The target is a DUF1579 domain-containing protein from Chitinophaga, and the sequence used here may be a single domain of it.

Target sequence: MENNIQRLKVFEGIWQTKGTGRQEPVITVEGTDTYKWFPGGHFMEHWVDVKMGKEHMQALEMISYDPEKKQFFLQYWNNTGSMSAMHGTVEGNSWTFFSETERGTFTFSADGRQITGTWEQSEDGGKTWKPWMDMVLTKTA

The site spans several strands and their neighbouring loops, mixing hydrophobic side chains with polar and charged ones. The binder is a nanobody (VHH) of 115 residues.

Starting sequence: QVQLVESGGALVQPGGSLRLSCAASGFTHPILVIRWYRQAPGKEREWVAGMTADGDETSYEDSVKGRFTISRDDARNTVYLQMNSLKPEDTAVYYCNVRNFGSYWGQGTQVTVSS

Folding the sequences together gives this model.
């Protein structure tokens, strides 16, 4: 039986992150995203350390797998005291992260050292989606 | 709970001025960008103006440049749209939008420019 949490291994490491908003005035994102296994190998830690415009955003995201839903579950806490959650699925080298109003689709390059993706927003309960931010992550360690 | 409330819409004659306000409350994430949109009857919502939260960058749709000014009063968590030299084609419901990781809209305020 395949161990679905181990699919997260492709993320493991340190990534340089760049993001560019699609609407004027343009928001930029720059910083690092770090993924490492929590001891025991049942959860992956994702640490966010980026600037969005002039705002410094730091966050911890813990990633687990829900075998009943056959989905990843992502719980997020940040330096402003906010918390949220998302779900994730993967097909091939493409990952989809989503909530009721946000959806991100991220694809690994063939060598696994670059992730490209787009964040989208829905205002109608997931019936239509509008892209708002493009992302590139480049592995540095 | 996040709330955005627009106000200041009115009926004005061509050439008149209005200042719209957007009062923001309940945000726990830093605001990144504030934008004004408008929607005329039978048309899609269109972008009008925007500013980065720090105020360093502003931008405007071509038809309002020089007539409309977006601004922010940090102490009151309020964003303004000063509209001068109003024309009948500016008639619309005006919405403010706030972007952080999410996107939030007010209910809108009606501006009608007619003689």

Residues are numbered sequentially along each chain, not by an antibody scheme. Every structure and every effect on binding described here is computed, not measured.

In the starting design, CDR1 lies against target P25, I27, M52 and E55 and forms hydrogen bonds to N78, T80 and S82. CDR2 meets target E24, P25 and K54, while CDR3 reaches M52, E102, Q121 and W132. Framework residues add contacts with target E24 and E123. Each step modifies the best design so far and is compared with it.

## Step 1: Positions 32 and 52

L to P at position 32, with T to S at position 52 — predicted call: far worse. Beforehand, binder L32 in CDR1 rests against target I27, M52 and E55, and binder T52 in CDR2 against target P25. The variant cannot be placed reliably on the target. Proline may distort CDR1, and serine lacks threonine's methyl group, but their effects cannot be separated. Neither is kept.

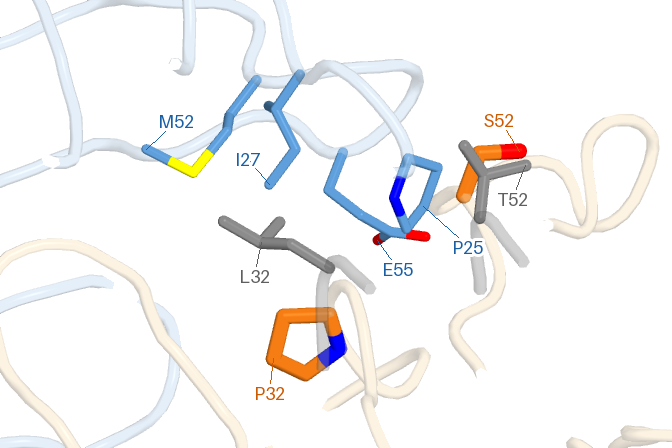
L to P at position 32 and T to S at position 52, with old side chains gray, new ones orange, and target P25, I27, M52 and E55 blue. Dashes in these pictures mark polar contacts in a single prediction; some don't hold up in repeat predictions, and the text doesn't count them.

## Step 2: Position 52

If T to W at position 52 is introduced, the predicted verdict for binding is severe impairment. Threonine touches target P25, whereas tryptophan finds no stable partner, and binder D54 loses its packing against target K54. The large ring probably fits poorly here and disturbs the surrounding interface. Threonine stays.

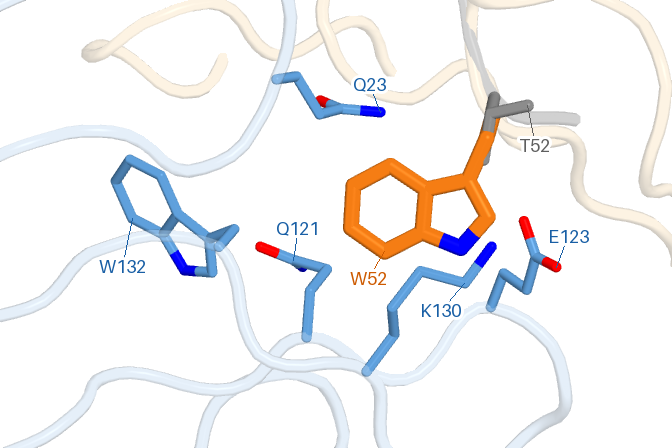
T to W at position 52, with the old binder laid onto the new pose and target Q23, Q121, E123, K130 and W132 shown.

## Step 3: Position 101

For this binder, F to L at position 101 is predicted to help binding. In CDR3, phenylalanine contacts target M52; leucine keeps that contact and adds Y76. Elsewhere, binder W47 gains a hydrogen bond to the backbone of target E24. A branched hydrophobic side chain may fit this patch better than a flat ring. L101 is carried forward.

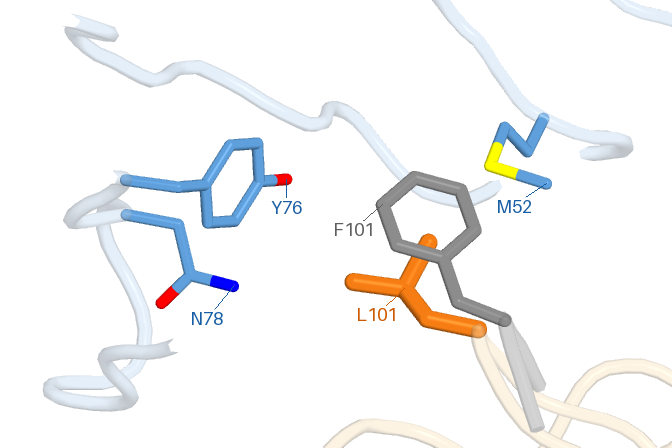
F to L at position 101, with target M52, Y76 and N78.

## Step 4: Positions 32 and 102

L to V at position 32, with G to N at position 102 — computed call: better. Valine keeps leucine's contacts with target I27 and M52 but no longer reaches E55. Binder position 102, in CDR3, only grazes target E102 before and after. Target M52 also exchanges partners, gaining binder R99 and losing binder L101. These shifts do not clearly explain the gain, and neither substitution can take the credit alone. Both are carried forward.

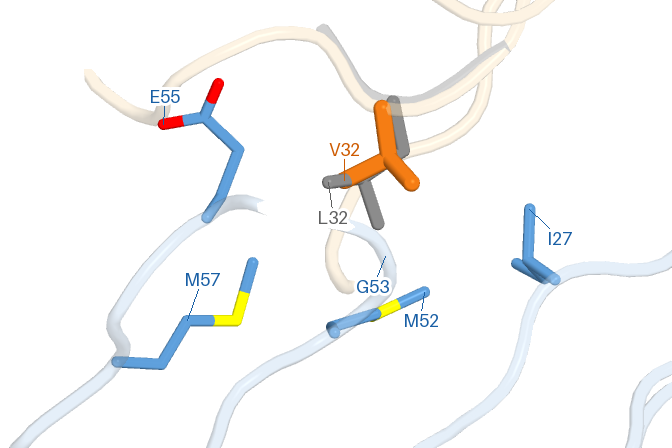
L to V at position 32, with target I27, M52, E55 and M57.

## Step 5: Position 54

If D to S at position 54 is introduced, the expected verdict for binding is essentially no change. The CDR2 aspartate forms a salt bridge with target K54, which serine hardly reaches. Binder V32 meanwhile picks up a contact with target E55. The bridge seems dispensable, perhaps because binder D56 also pairs with that lysine. The best design so far retains D54.

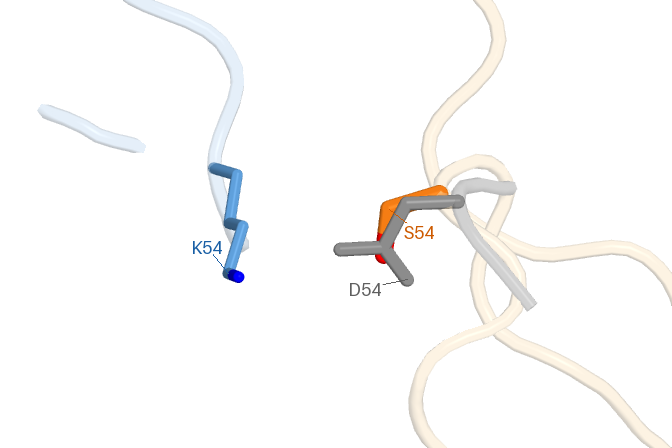
D to S at binder position 54, with target K54.

## Step 6: Position 59

For this binder, S to R at position 59 is roughly binding-neutral in the model. Serine, in CDR2, hydrogen-bonds to target E24 and touches P25. Arginine lies against both, but loses the hydrogen bond and forms no salt bridge. Placing opposite charges near each other does not guarantee that they pair. Serine stays.

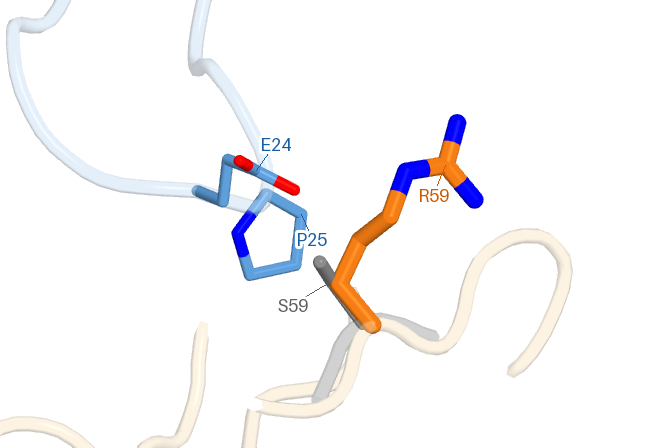
S to R at position 59, with target E24 and P25.

## Step 7: Positions 52 and 100

T to Q at position 52, with N to I at position 100 — predicted call: far worse. Glutamine preserves the contact with target P25. In CDR3, binder N100 skims target M52 and W132, and isoleucine skims only M52. The clearer losses lie elsewhere: binder S59 lets go of target E24 and P25, and binder S103 of target Q121. A longer residue at position 52 may displace CDR2, in keeping with step 2, but isoleucine could also contribute. Both are discarded.

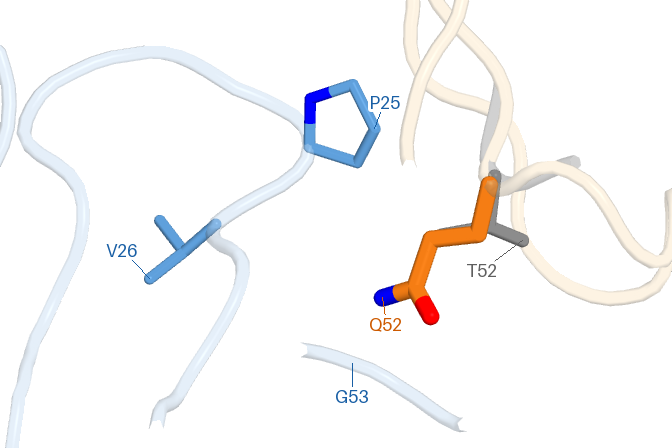
T to Q at position 52, with target P25, V26 and G53.

## Step 8: Position 29

If H to D at position 29 is introduced, the predicted verdict for binding is improvement. In the best design so far, this CDR1 histidine rests on target S82 and hydrogen-bonds to it. Aspartate forms hydrogen bonds to N78, T80 and S82. Its compact carboxylate is a good acceptor, which likely suits this cluster of amide and hydroxyl donors. D29 is carried forward.

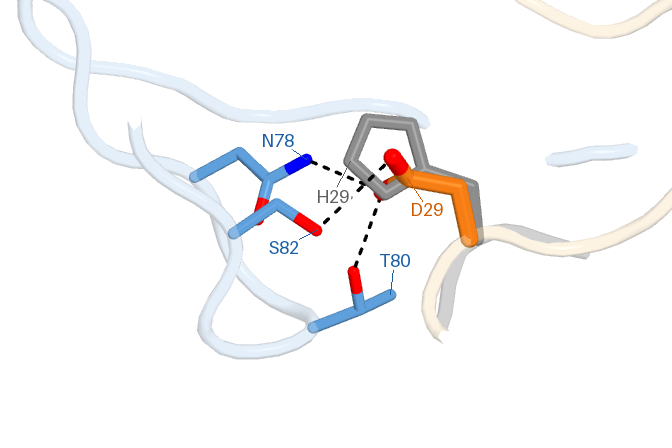
H to D at position 29, with target N78, T80 and S82.

## Step 9: Position 99

For this binder, R to T at position 99 is predicted to hinder binding. The CDR3 arginine does two jobs, lying against target M52 and W132 while forming a salt bridge with target E102. Threonine retains only the W132 contact, apparently lacking both the reach and the charge for the rest. Arginine stays.

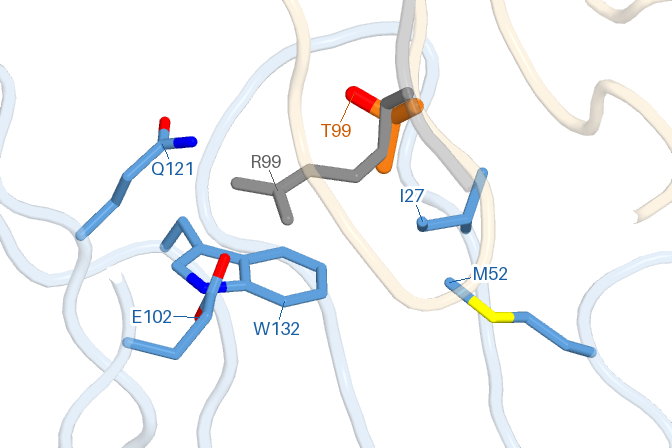
R to T at position 99, with target M52, E102, Q121 and W132.

## Step 10: Position 99

R to L at position 99 — computed call: worse. Leucine keeps arginine's contacts with both target M52 and W132, but cannot form the salt bridge to E102. Since threonine also loses that bridge, the two results suggest that the charge pair matters and that hydrophobic contact alone cannot replace it. R99 is retained.

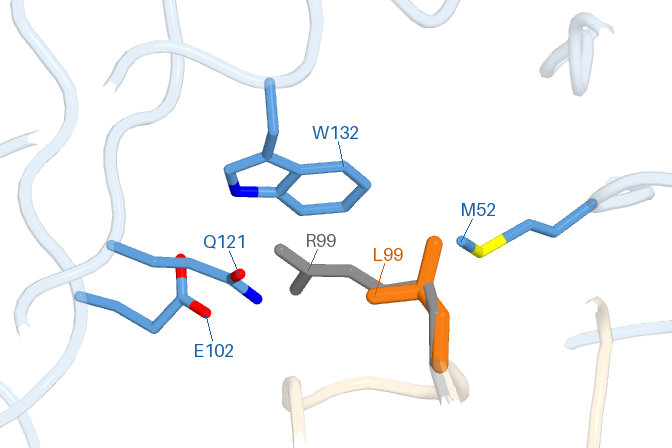
R to L at position 99, with target M52, E102, Q121 and W132.

## Step 11: Positions 50 and 103

If G to E at position 50 and S to Y at position 103 are introduced, the modelled verdict for binding is severe impairment. Binder G50 in CDR2 only brushes target P25, and binder S103 in CDR3 sits against target Q121. No trustworthy arrangement of the complex emerges for the variant. Both substitutions add bulk, so crowding is plausible, but this step cannot locate the cause. Neither is kept.

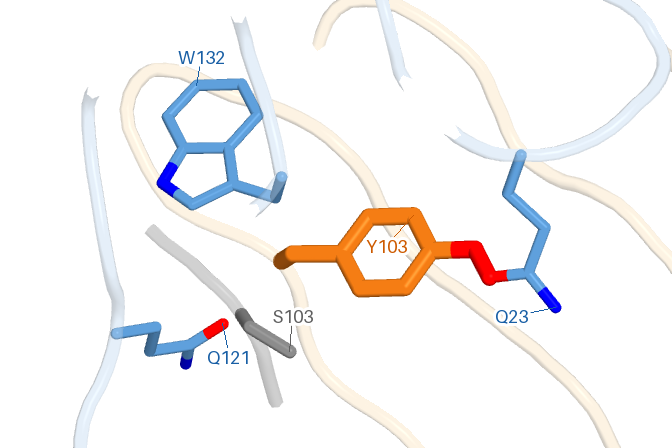
S to Y at position 103, with target Q23, Q121 and W132.

## Step 12: Position 57

For this binder, E to S at position 57 is expected to be about binding-neutral. Either residue makes only glancing contact with target P25, suggesting that this CDR2 position is peripheral. Elsewhere, target Q121 gains a hydrogen bond from binder R99 and loses its contact with binder S103. The best design so far keeps E57.

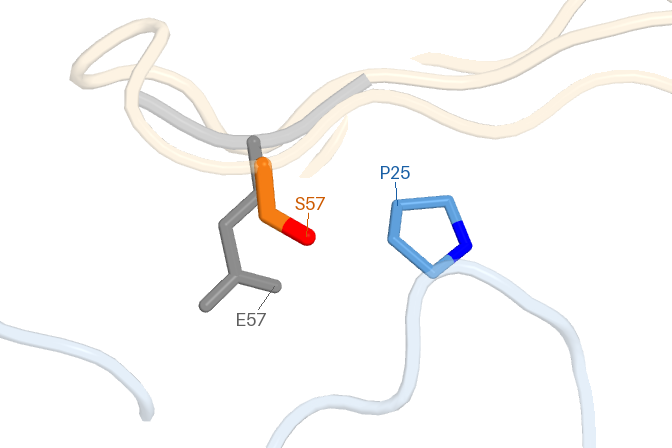
E to S at position 57, with target P25.

## Step 13: Position 32

V to I at position 32 — predicted call: no real difference. Isoleucine keeps target I27 and M52 and also reaches E55. Binder R99 shifts from target M52 to I27, and binder T52 loses touch with target P25. Contacts appear to be redistributed without net benefit, so valine stays.

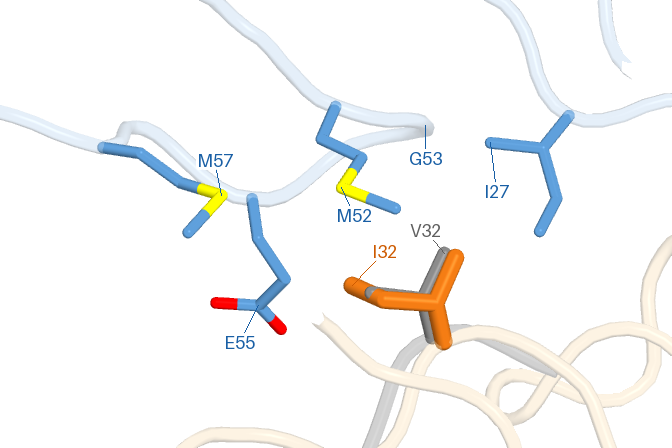
V to I at position 32, with target I27, M52, E55 and M57.

## Step 14: Position 103

If S to Y at position 103 is introduced alone, the computed verdict for binding is impairment. Tyrosine contacts target Q121 as serine does, and binder R99 gains a hydrogen bond to Q121, so the contacts do not explain the loss. The setback is smaller than in step 11, suggesting that glutamate at binder position 50 adds to the harm there. Serine stays.

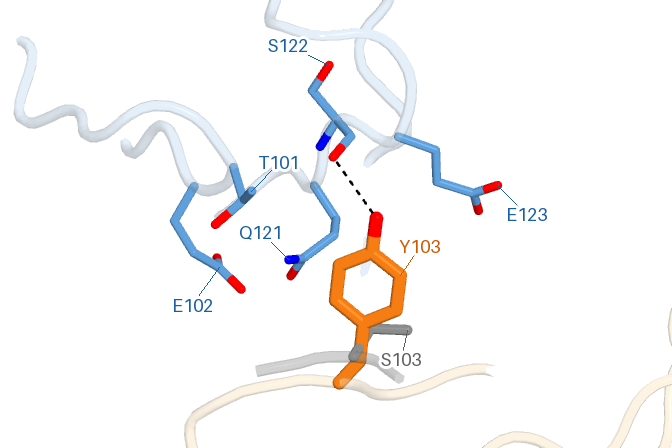
S to Y at position 103, with target T101, E102, Q121 and E123.

## Step 15: Position 59

For this binder, S to Y at position 59 leaves predicted binding about the same. Like arginine, tyrosine gives up the hydrogen bond to target E24 while lying against E24 and P25. Binder R99 also moves from target M52 to I27. Position 59 seems to have room for large residues, whose packing may offset the lost bond. S59 is retained.

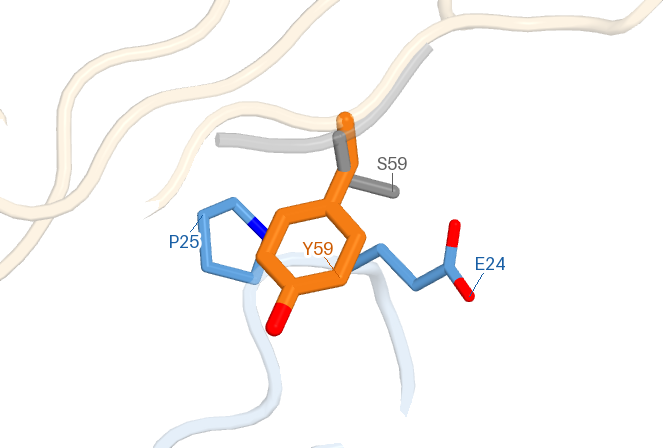
S to Y at position 59, with target E24 and P25.

## Step 16: Positions 50 and 101

G to L at position 50, with L to I at position 101 — predicted call: far worse. In the best design so far, binder G50 scarcely meets target P25, and binder L101 now rests on target M57. The variant's placement is too uncertain to assign contacts. As in step 11, a large loss accompanies replacement of G50, hinting that a side chain fits poorly there, although isoleucine's different branching may also matter. Neither is kept.

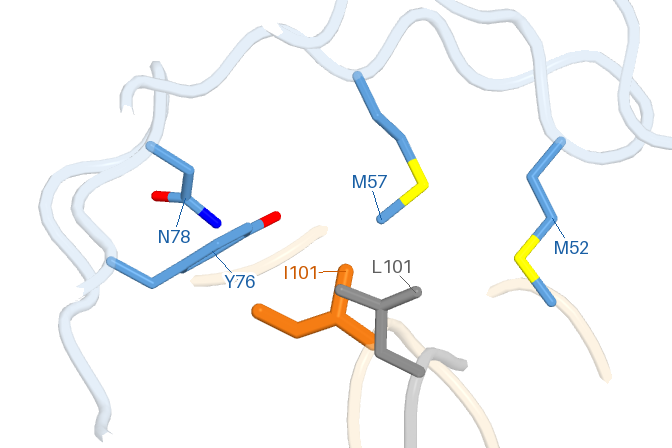
L to I at position 101, with target M52, M57, Y76 and N78.

## What the target asks of a binder

The best design overall comes from step 8 and is predicted to bind far better than the starting design, with a confidently modelled interface. It carries H to D at position 29, L to V at position 32, F to L at position 101 and G to N at position 102.

Final sequence: QVQLVESGGALVQPGGSLRLSCAASGFTDPIVVIRWYRQAPGKEREWVAGMTADGDETSYEDSVKGRFTISRDDARNTVYLQMNSLKPEDTAVYYCNVRNLNSYWGQGTQVTVSS

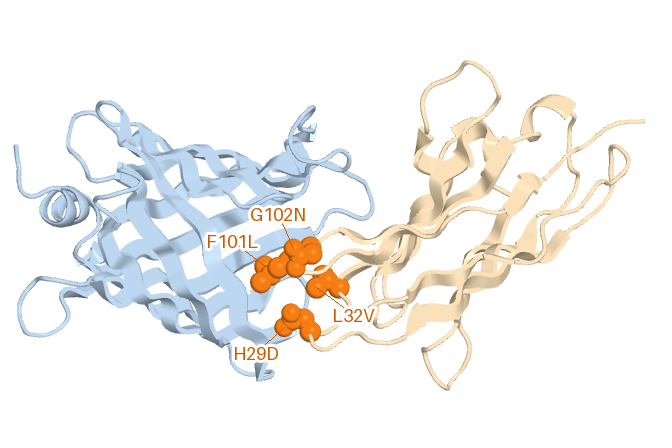
The final complex, with the target pale blue, the binder pale orange and the side chains that differ from the start as orange spheres.

The predictions favor aspartate at binder position 29, accepting hydrogen bonds from target N78, T80 and S82, and arginine at position 99, combining a salt bridge to target E102 with packing against M52 and W132. They prefer leucine to phenylalanine at position 101. At position 32, valine or isoleucine suits target I27 and M52, although the gain with valine is seen only together with binder N102.

Other contacts carry the modelled interface but are not tested by substitution. Binder R35 and W47 hold the backbone of the target loop around E24, binder R45 and W105 engage target E123, and binder D56 pairs with target K54. Binder positions 54, 57 and 59 tolerate the replacements tried without benefiting from them.

The predictions argue against removing the charge at binder position 99, or placing tryptophan at 52 or tyrosine at 103. They also favor keeping binder T52 and G50 and avoiding proline at 32, with the caution that most of this evidence comes from paired substitutions.